Mutating a minibinder against a GyrI-like protein

The target is a GyrI-like small molecule binding domain-containing protein from Chloroflexota.

Target sequence: MLKIDHRKTLKHLYHPSSKMPMIVNVPPMNFLMMDGRGKPTGSDFQTVPSALYPLAYVLKFMVRADCDIDFHVMPMEVCWQVNREKKEFAWTMMLMQPEYVTKELVEKARRKALPKVKATLLEQVRFESYAEGMCVQFLHMGPYEGMDAALEKMLTVAEAHGYVVPLRNSHDIYLNDVRKTKAENLKAVMRLTVVRKKDTN

Starting binder sequence: SIRERLLEIFKSQEDRDDLIASIIVVLIIVPKDSDKAEEAEAKLQYLVDNGASDEELADALIEILAEYDDETTEEVVEKLAKVVKSS

This is the structural model for those sequences.
């Protein structure tokens, strides 16, 4: 039985520096995804894990049985689209899947999960490749209210390397559970897509 | 008893991987406790890998559920019975 933790094999993406933001190229990666709206405290945000995690665990055990590989279910990731002026929240919640999880396997897993999870919820889960590309990223440690300061630090580093952040829509990877972790011990990877600053000369 | 009900559930499911997956799913759905589900996965997978009996698995799950109140524990066991039966 081969046991794999992709947080360790992809350490540069899942355990980056907590001291200084860094520029990275994020390769195409596959995700179970579900879109939603509303505040993180709202029912939609609290409900989506009930579809994503059962499907991810069915996949884990199917791969274990079929391939003799026991991979660790990855941390929750969220791509945020927030309008703070209107207090409107849109987001995509995601769980990364390793390359040996194929679309065919996901469809088999969906059928196997149907007795355990509502069909209408499972049908909203999609499996897609996301080529995020050039990003600035940073491991934020501590209360989530400090993420605004972390974002400003990330923007500064991006500019120092000749990049701009065209959209301040953070991609967050939650390395521990906010409901069970003291605020000072929270850990989240923050990631922002960057583009080269245009040469005006 | 809760133990007797769990033993009946476990005897009905010969596939140990599907049994653990069902337990994890129920912990995610009913108490919505992903940390407890991860704890249960680690403990139960270790026991299964080492040839644990249904009695050892049931006792381990009872210990995992011990922090929940009686109503939540009842709902978990009822949901698990339904999920395993439909698998």
């Amino acid at each position: 039985m081969l046991k794999i933790d992709h947080r360790k094999t992809l350490k540069h993406l899942y355990h980056p520096s907590s001291k200084m933001p860094m520029i990275v190229n994020v390769p195409p990666m596959n995700f179970l995804m579900m879109d939603g709206r509303g505040k993180p405290t709202g029912s939609d945000f609290q409900t989506v894990p009930s579809a994503l995690y059962p499907l991810a665990y069915v996949l884990k055990f199917m791969v274990r049985a079929d391939c003799d590989i026991d991979f660790h279910v990855m941390p929750m990731e969220v791509c945020w689209q927030v309008n703070r002026e209107k207090k409107e929240f849109a987001w995509t919640m995601m769980l990364m899947q390793p390359e040996y999880v194929t679309k065919e396997l996901v469809e088999k897993a969906r059928r196997k999960a149907l007795p355990k999870v509502k069909a209408t919820l499972l049908e909203q889960v999609r499996f897609e490749s996301y080529a995020e590309g050039m990003c600035v990223q940073f491991l934020h440690m501590g209360p989530y209210e400090g993420m605004d300061a972390a974002l400003e630090k990330m923007l500064t580093v991006a500019e120092a390397h000749g990049y701009v952040v065209p959209l301040r829509n953070s991609h967050d990877i939650y390395l521990n559970d906010v409901r069970k972790t003291k605020a000072e011990n929270l850990k989240a990877v923050m990631r922002l897509t960057v583009v080269r600053k245009k040469d005006t000369n | 008893s809760i133990r007797e009900r769990l033993l009946e559930i476990f005897k009905s499911q010969e596939d140990r991987d599907d049994l653990i997956a069902s337990i994890i799913v129920v912990l995610i759905i009913v108490p919505k406790d992903s940390d407890k589900a991860e704890e249960a996965e680690a403990k139960l997978q270790y026991l299964v890998d080492n040839g644990a009996s249904d009695e050892e698995l049931a006792d381990a799950l009872i210990e995992i559920l011990a922090e929940y109140d009686d109503e939540t524990t009842e709902e978990v066991v009822e949901k698990l019975a339904k999920v395993v039966k439909s698998s």

All structures and binding changes here are computed predictions, not laboratory measurements.

Suppose the binder's Ser34 to Asp mutation were present. Would it bind more poorly than the incumbent, the best design so far?

Prediction: No, about as well, so the starting design stays. Ser34 only grazes target Asp177 and Arg179, and Asp has similarly faint contact with target Pro49, Tyr53 and Arg179.

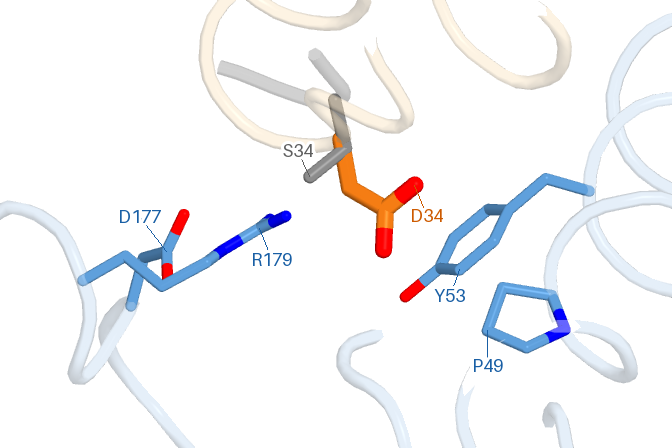
Ser34 to Asp near target Pro49, Tyr53, Asp177 and Arg179, with the old side chain gray, the new one orange and target residues blue. Each close-up shows one of several predicted models, with close polar atoms joined by dashes; the discussion ignores those that don't recur across predictions.

Are Asp18 to Leu, Val25 to Lys and Gln45 to Val together favourable or unfavourable for binding?

Prediction: Unfavourable, and they are dropped. No reliable binding arrangement emerges. In the incumbent, Asp18 forms salt bridges with target Lys112 and Lys116, while Val25 rests against target Pro54 and Lys116. Removing an acid and adding a base may both suit this positive patch poorly.

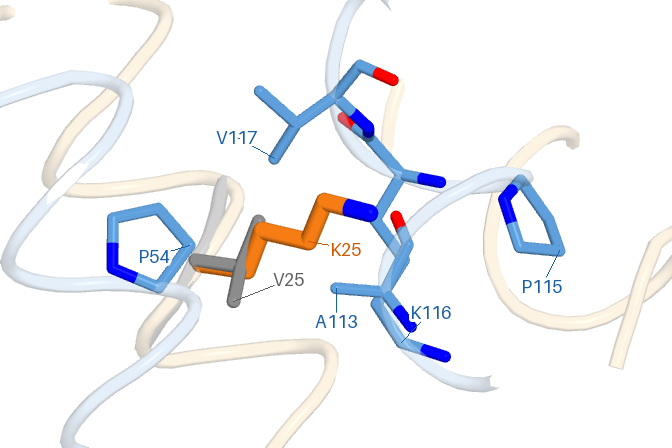
Val25 to Lys, overlaid on the earlier pose, near target Pro54 and Lys116.

What happens to binding when the binder carries Ile24 to Leu, Lys36 to Ile and Glu38 to Met?

Prediction: Binding probably deteriorates, so the incumbent stays. Ile24 lies against target Tyr57 and Phe61, and Glu38 hydrogen-bonds to target His72. Either loss could matter, but the variant's placement is too uncertain to tell.

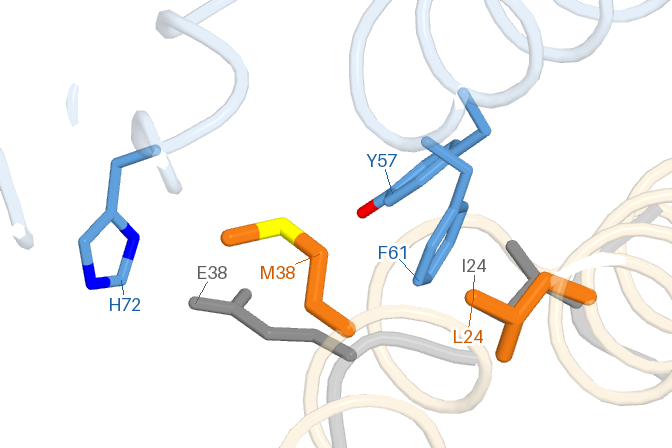
Ile24 to Leu and Glu38 to Met with target Tyr57, Phe61 and His72.

Does Gln45 to Phe enhance binding?

Prediction: No, binding is essentially unaltered, and Gln stays. The ring settles against target Phe61 and Arg64, which Gln only brushes. However, binder Ile20 leaves target Phe61 and binder Glu38 loses its bond to target His72, perhaps cancelling the gain.

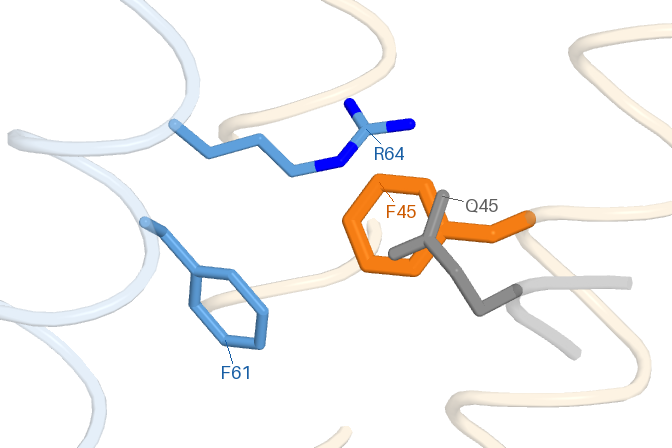
Gln45 to Phe beside target Phe61 and Arg64.

Should Val25 to Ile go into the next round?

Prediction: Yes, it seems to boost binding, and this design becomes the incumbent. Like Val, Ile sits in helix 2 against target Pro54 and Lys116, and binder Ile28 now reaches that proline too. The extra carbon probably fills the space more snugly.

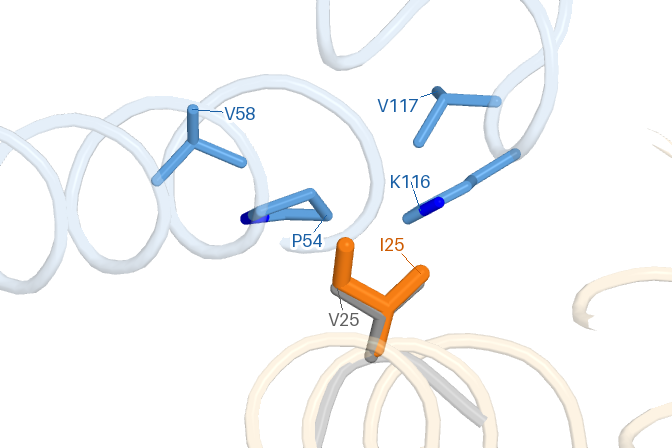
Val25 to Ile among target Pro54, Val58, Lys116 and Val117.

Suppose Ala21 to Leu were added. Would this make a poorer binder?

Prediction: No, a far better one, and it is the new incumbent. From helix 2, Ala reaches only target Phe61, whereas Leu spans target Tyr57, Val58 and Phe61. Binder Ser22 also gains a hydrogen bond to target Lys116. Covering more nonpolar surface apparently outweighs a lost salt bridge between binder Asp49 and target Arg64.

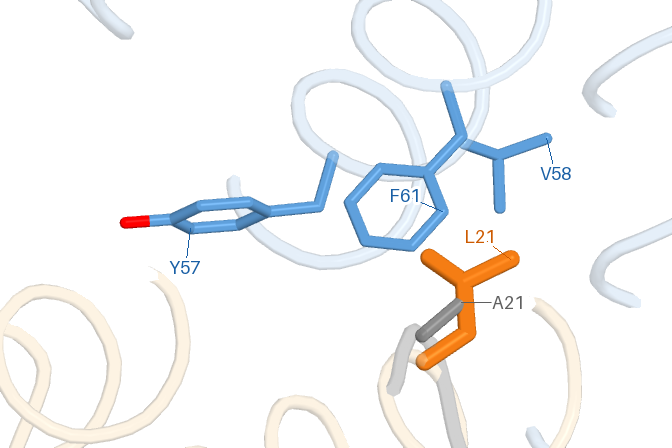
Ala21 to Leu with target Tyr57, Val58 and Phe61.

Is Glu41 to Lys favourable or unfavourable for binding?

Prediction: Strongly unfavourable, so Glu stays. In helix 3, Glu41 lies against target Tyr57 and Phe61 and pairs with target Arg64. Lys gives these up and contacts target Tyr53. Although Glu sits near the like-charged target Asp70, the neighbouring positive charge probably matters more.

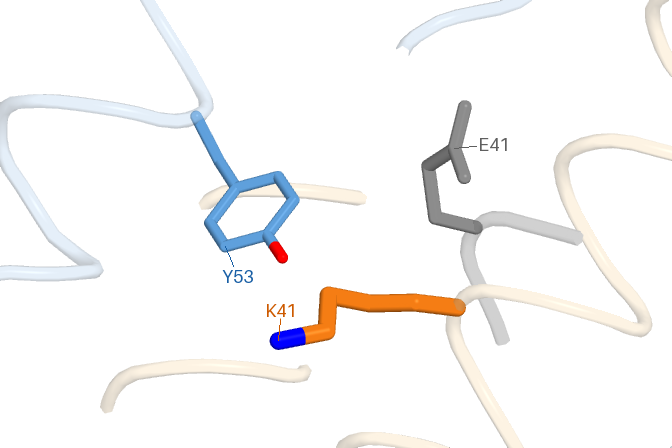
Glu41 to Lys near target Tyr53, with the old binder overlaid on the new pose.

What happens to binding with Asp18 to Arg, Ile28 to Val and Glu41 to Arg?

Prediction: Binding probably deteriorates sharply, and none is kept. The binder finds no dependable position. The arginines replace acids that pair with target Lys116 and Arg64, inviting repulsion, while Val shortens a side chain touching target Tyr53, Pro54 and Tyr57. Their separate effects are unknown.

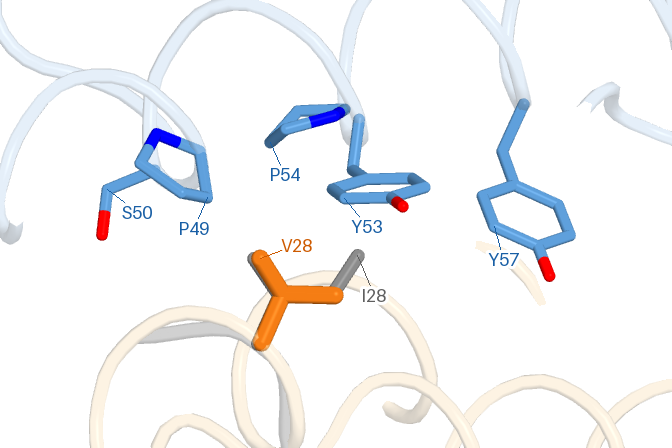
Ile28 to Val, overlaid on the earlier pose, near target Tyr53, Pro54 and Tyr57.

Does the variant with Leu21 to Gln, Ile28 to Arg and Asp35 to Glu enhance binding?

Prediction: No, it greatly reduces binding and is discarded. Its docking is uncertain. Leu21 and Ile28 cover the target's nonpolar stretch from Tyr53 to Phe61, where polar replacements would probably be costly to bury. Glu35 retains the charge that Asp35 holds near target Asp177.

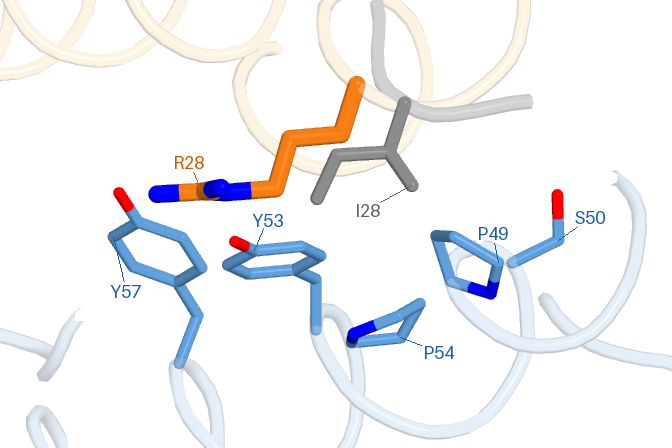
Ile28 to Arg, overlaid on the earlier pose, near target Tyr53, Pro54 and Tyr57.

Should Glu67 to Asp go into the next round?

Prediction: No, it seems to undermine binding. Neither side chain at this helix 4 position touches the target consistently. Binder Asp49 gains a hydrogen bond to target His72, but the contacts do not explain the decline.

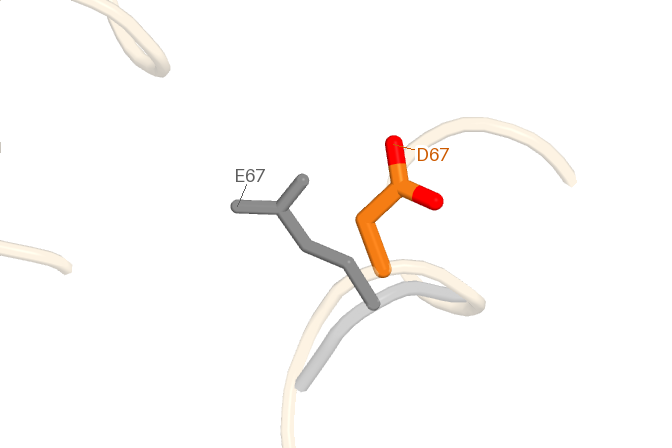
Glu67 to Asp, with the old binder overlaid on the new pose and no target residue close enough to draw.

Suppose Ser22 to Trp were present. Would the design bind more poorly?

Prediction: No, about as well, and Ser stays. Trp trades the hydrogen bond to target Lys116 for packing along target Lys112 and Lys116. Binder Asp18 switches its salt bridge to Lys112, binder Glu41 gains one with target Lys60, and binder Ile25 leaves Lys116. These exchanges appear to balance.

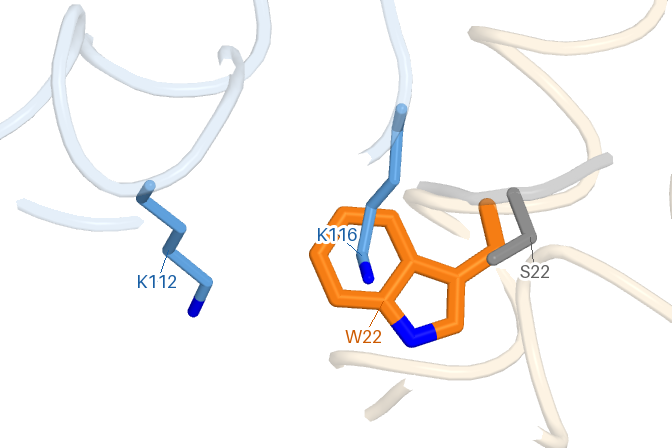
Ser22 to Trp beside target Lys112 and Lys116.

Are Leu21 to Met, Glu38 to Phe and Glu41 to Asp together favourable or unfavourable?

Prediction: Unfavourable, so the incumbent stands. Met21 keeps target Val58 and Phe61 but exchanges Tyr57 for Lys112. Phe38 leans on target His72 without Glu's hydrogen bond. Asp41 pairs with target Lys60 instead of Arg64 and no longer reaches Phe61. Any of these could contribute.

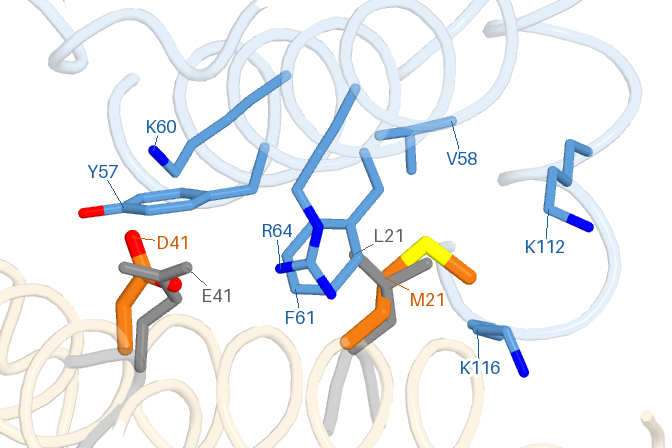
Leu21 to Met and Glu41 to Asp with target Tyr57, Val58, Lys60, Phe61, Arg64 and Lys112.

What happens to binding with Ile29 to Val, Glu41 to Asp and Val83 to Asn?

Prediction: Binding probably falls steeply, and all are dropped. The binder repositions, with Asp41 pairing with target Lys180, away from Glu's partners. Position 29 remains marginal. Asn83 adds hydrogen bonding to target Lys116, where Val only packs, but binder Ser87 loses its bond there. The new polar contacts apparently cannot compensate for the displacement.

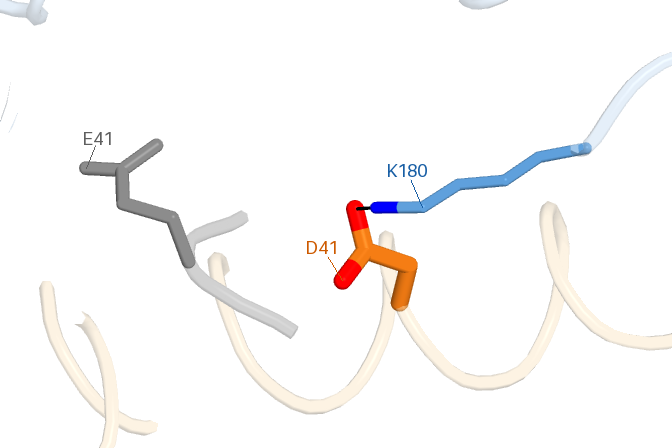
Glu41 to Asp near target Lys180, with the old binder overlaid on the new pose.

Does Gln45 to Leu enhance binding?

Prediction: No, it reduces binding greatly, so Gln stays. In this incumbent, Gln45 lies against target Arg64 and hydrogen-bonds to it. Leu cannot make that bond and merely skims target Tyr57 as the binder shifts. The earlier tolerance of Phe may reflect its ring lying against Arg64, or a starting design that lacked this bond.

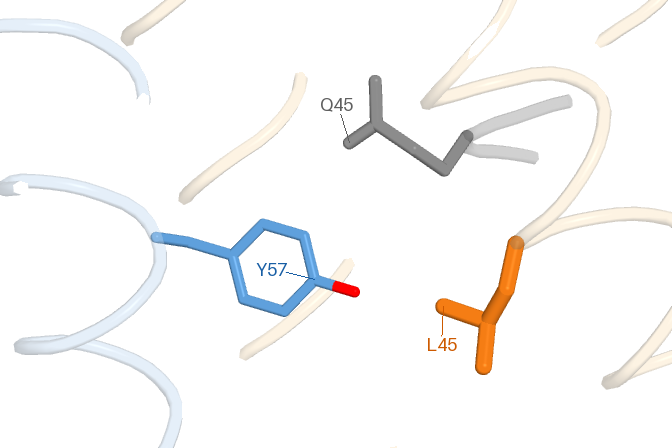
Gln45 to Leu near target Tyr57, with the old binder overlaid on the new pose.

Should Leu21 to Lys go into the next round?

Prediction: No, it seems to undermine binding severely. Of Leu's target partners, Lys retains only Phe61. The binder moves, its Asp17 and Ile20 leave Phe61, and its Asp18 loses target Lys116. A charge probably fits badly in this nonpolar site.

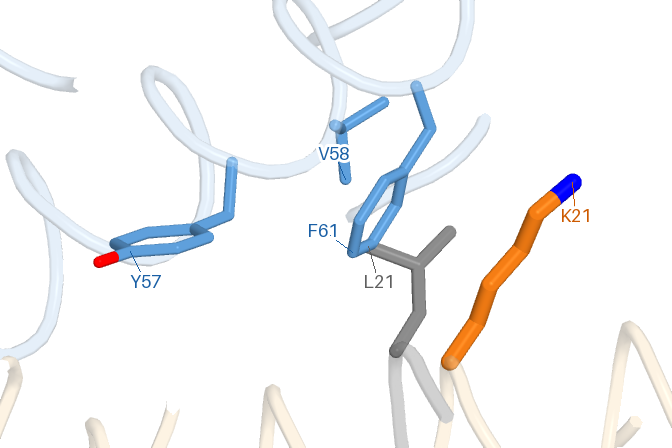
Leu21 to Lys with target Tyr57, Val58 and Phe61.

Suppose Ser34 to Val, Lys36 to Met and Ser86 to Ala were present. Would this make a poorer binder?

Prediction: No, a better one, which becomes the incumbent. Val34 keeps Ser's contact with target Tyr53 but is more hydrophobic. Met36 removes a positive charge while still just brushing target Lys180. Ala86 gives up a hydrogen bond to the backbone of target Pro115, and binder Glu41 gains a salt bridge with target Lys60. No single mutation can be credited.

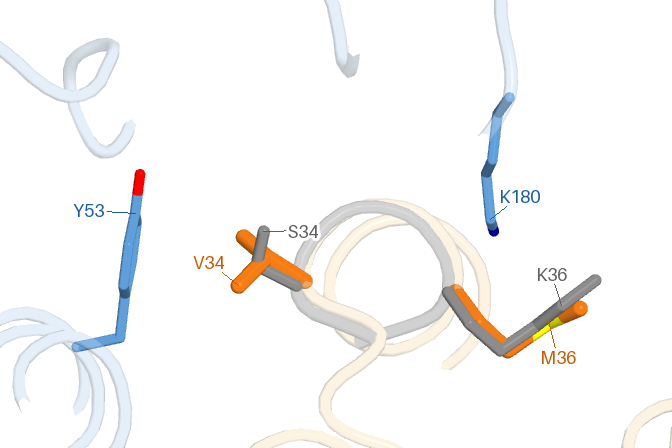
Ser34 to Val and Lys36 to Met with target Tyr53 and Lys180.

Is Leu21 to Phe favourable or unfavourable for binding?

Prediction: Strongly unfavourable, so Leu stays. Phe keeps target Val58 and Phe61 and adds Pro54, Ala113 and Lys116, but loses Tyr57. Binder Asp17 and Ile20 come off target Phe61, and Asp17 loses its salt bridge with target Arg64. The ring is probably too bulky for its neighbours to stay seated.

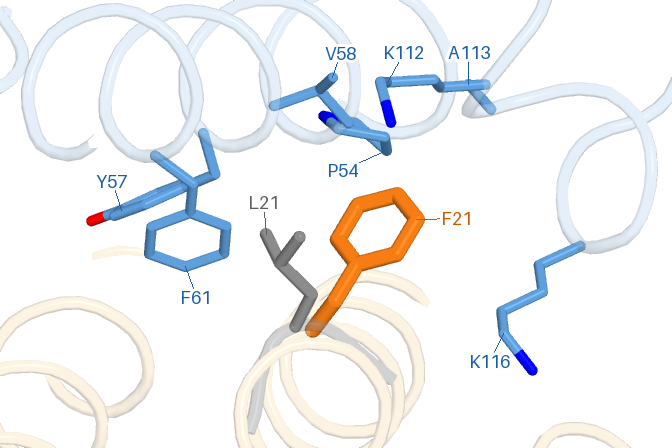
Leu21 to Phe among target Pro54, Tyr57, Val58, Phe61, Ala113 and Lys116.

The best design overall carries Ala21 to Leu, Val25 to Ile, Ser34 to Val, Lys36 to Met and Ser86 to Ala. It is predicted to bind far better than the start, with a confidently modelled interface.

Final binder sequence: SIRERLLEIFKSQEDRDDLILSIIIVLIIVPKDVDMAEEAEAKLQYLVDNGASDEELADALIEILAEYDDETTEEVVEKLAKVVKAS

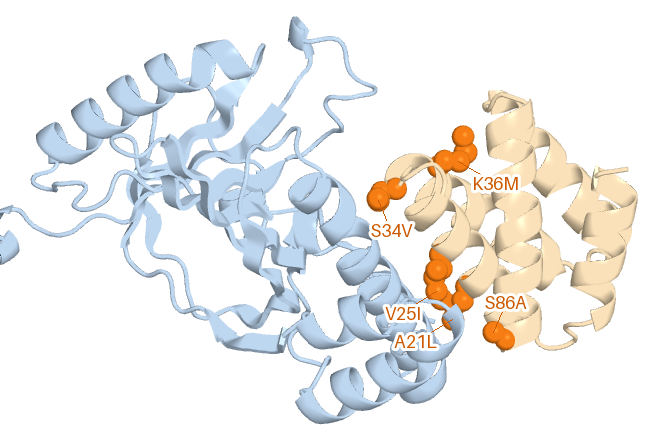
The final complex, with the target pale blue, the binder pale orange and side chains that differ from the start as orange spheres.

The predictions favour aliphatic side chains on binder helix 2, covering target Tyr53, Pro54, Tyr57, Val58 and Phe61. Leu suits position 21 better than small Ala, charged Lys or bulky Phe, and Ile suits position 25 better than Val. Ile20, Ile24 and Ile28 complete this surface. Val34, Met36 and Ala86 are supported only as a group.

Around that core, the modelled interface matches the target's basic residues with acidic or polar binder side chains: Asp17 and Gln45 with Arg64, Asp18 and Ser22 with Lys116, Asp33 with Lys180, Glu38 with His72, and Glu41 with Lys60. The predictions argue against a positive charge at 41, Leu at 45 and, less directly, polar residues in the core or loss of the acid at 18. They favour a close fit that preserves neighbouring contacts over bulk that displaces them.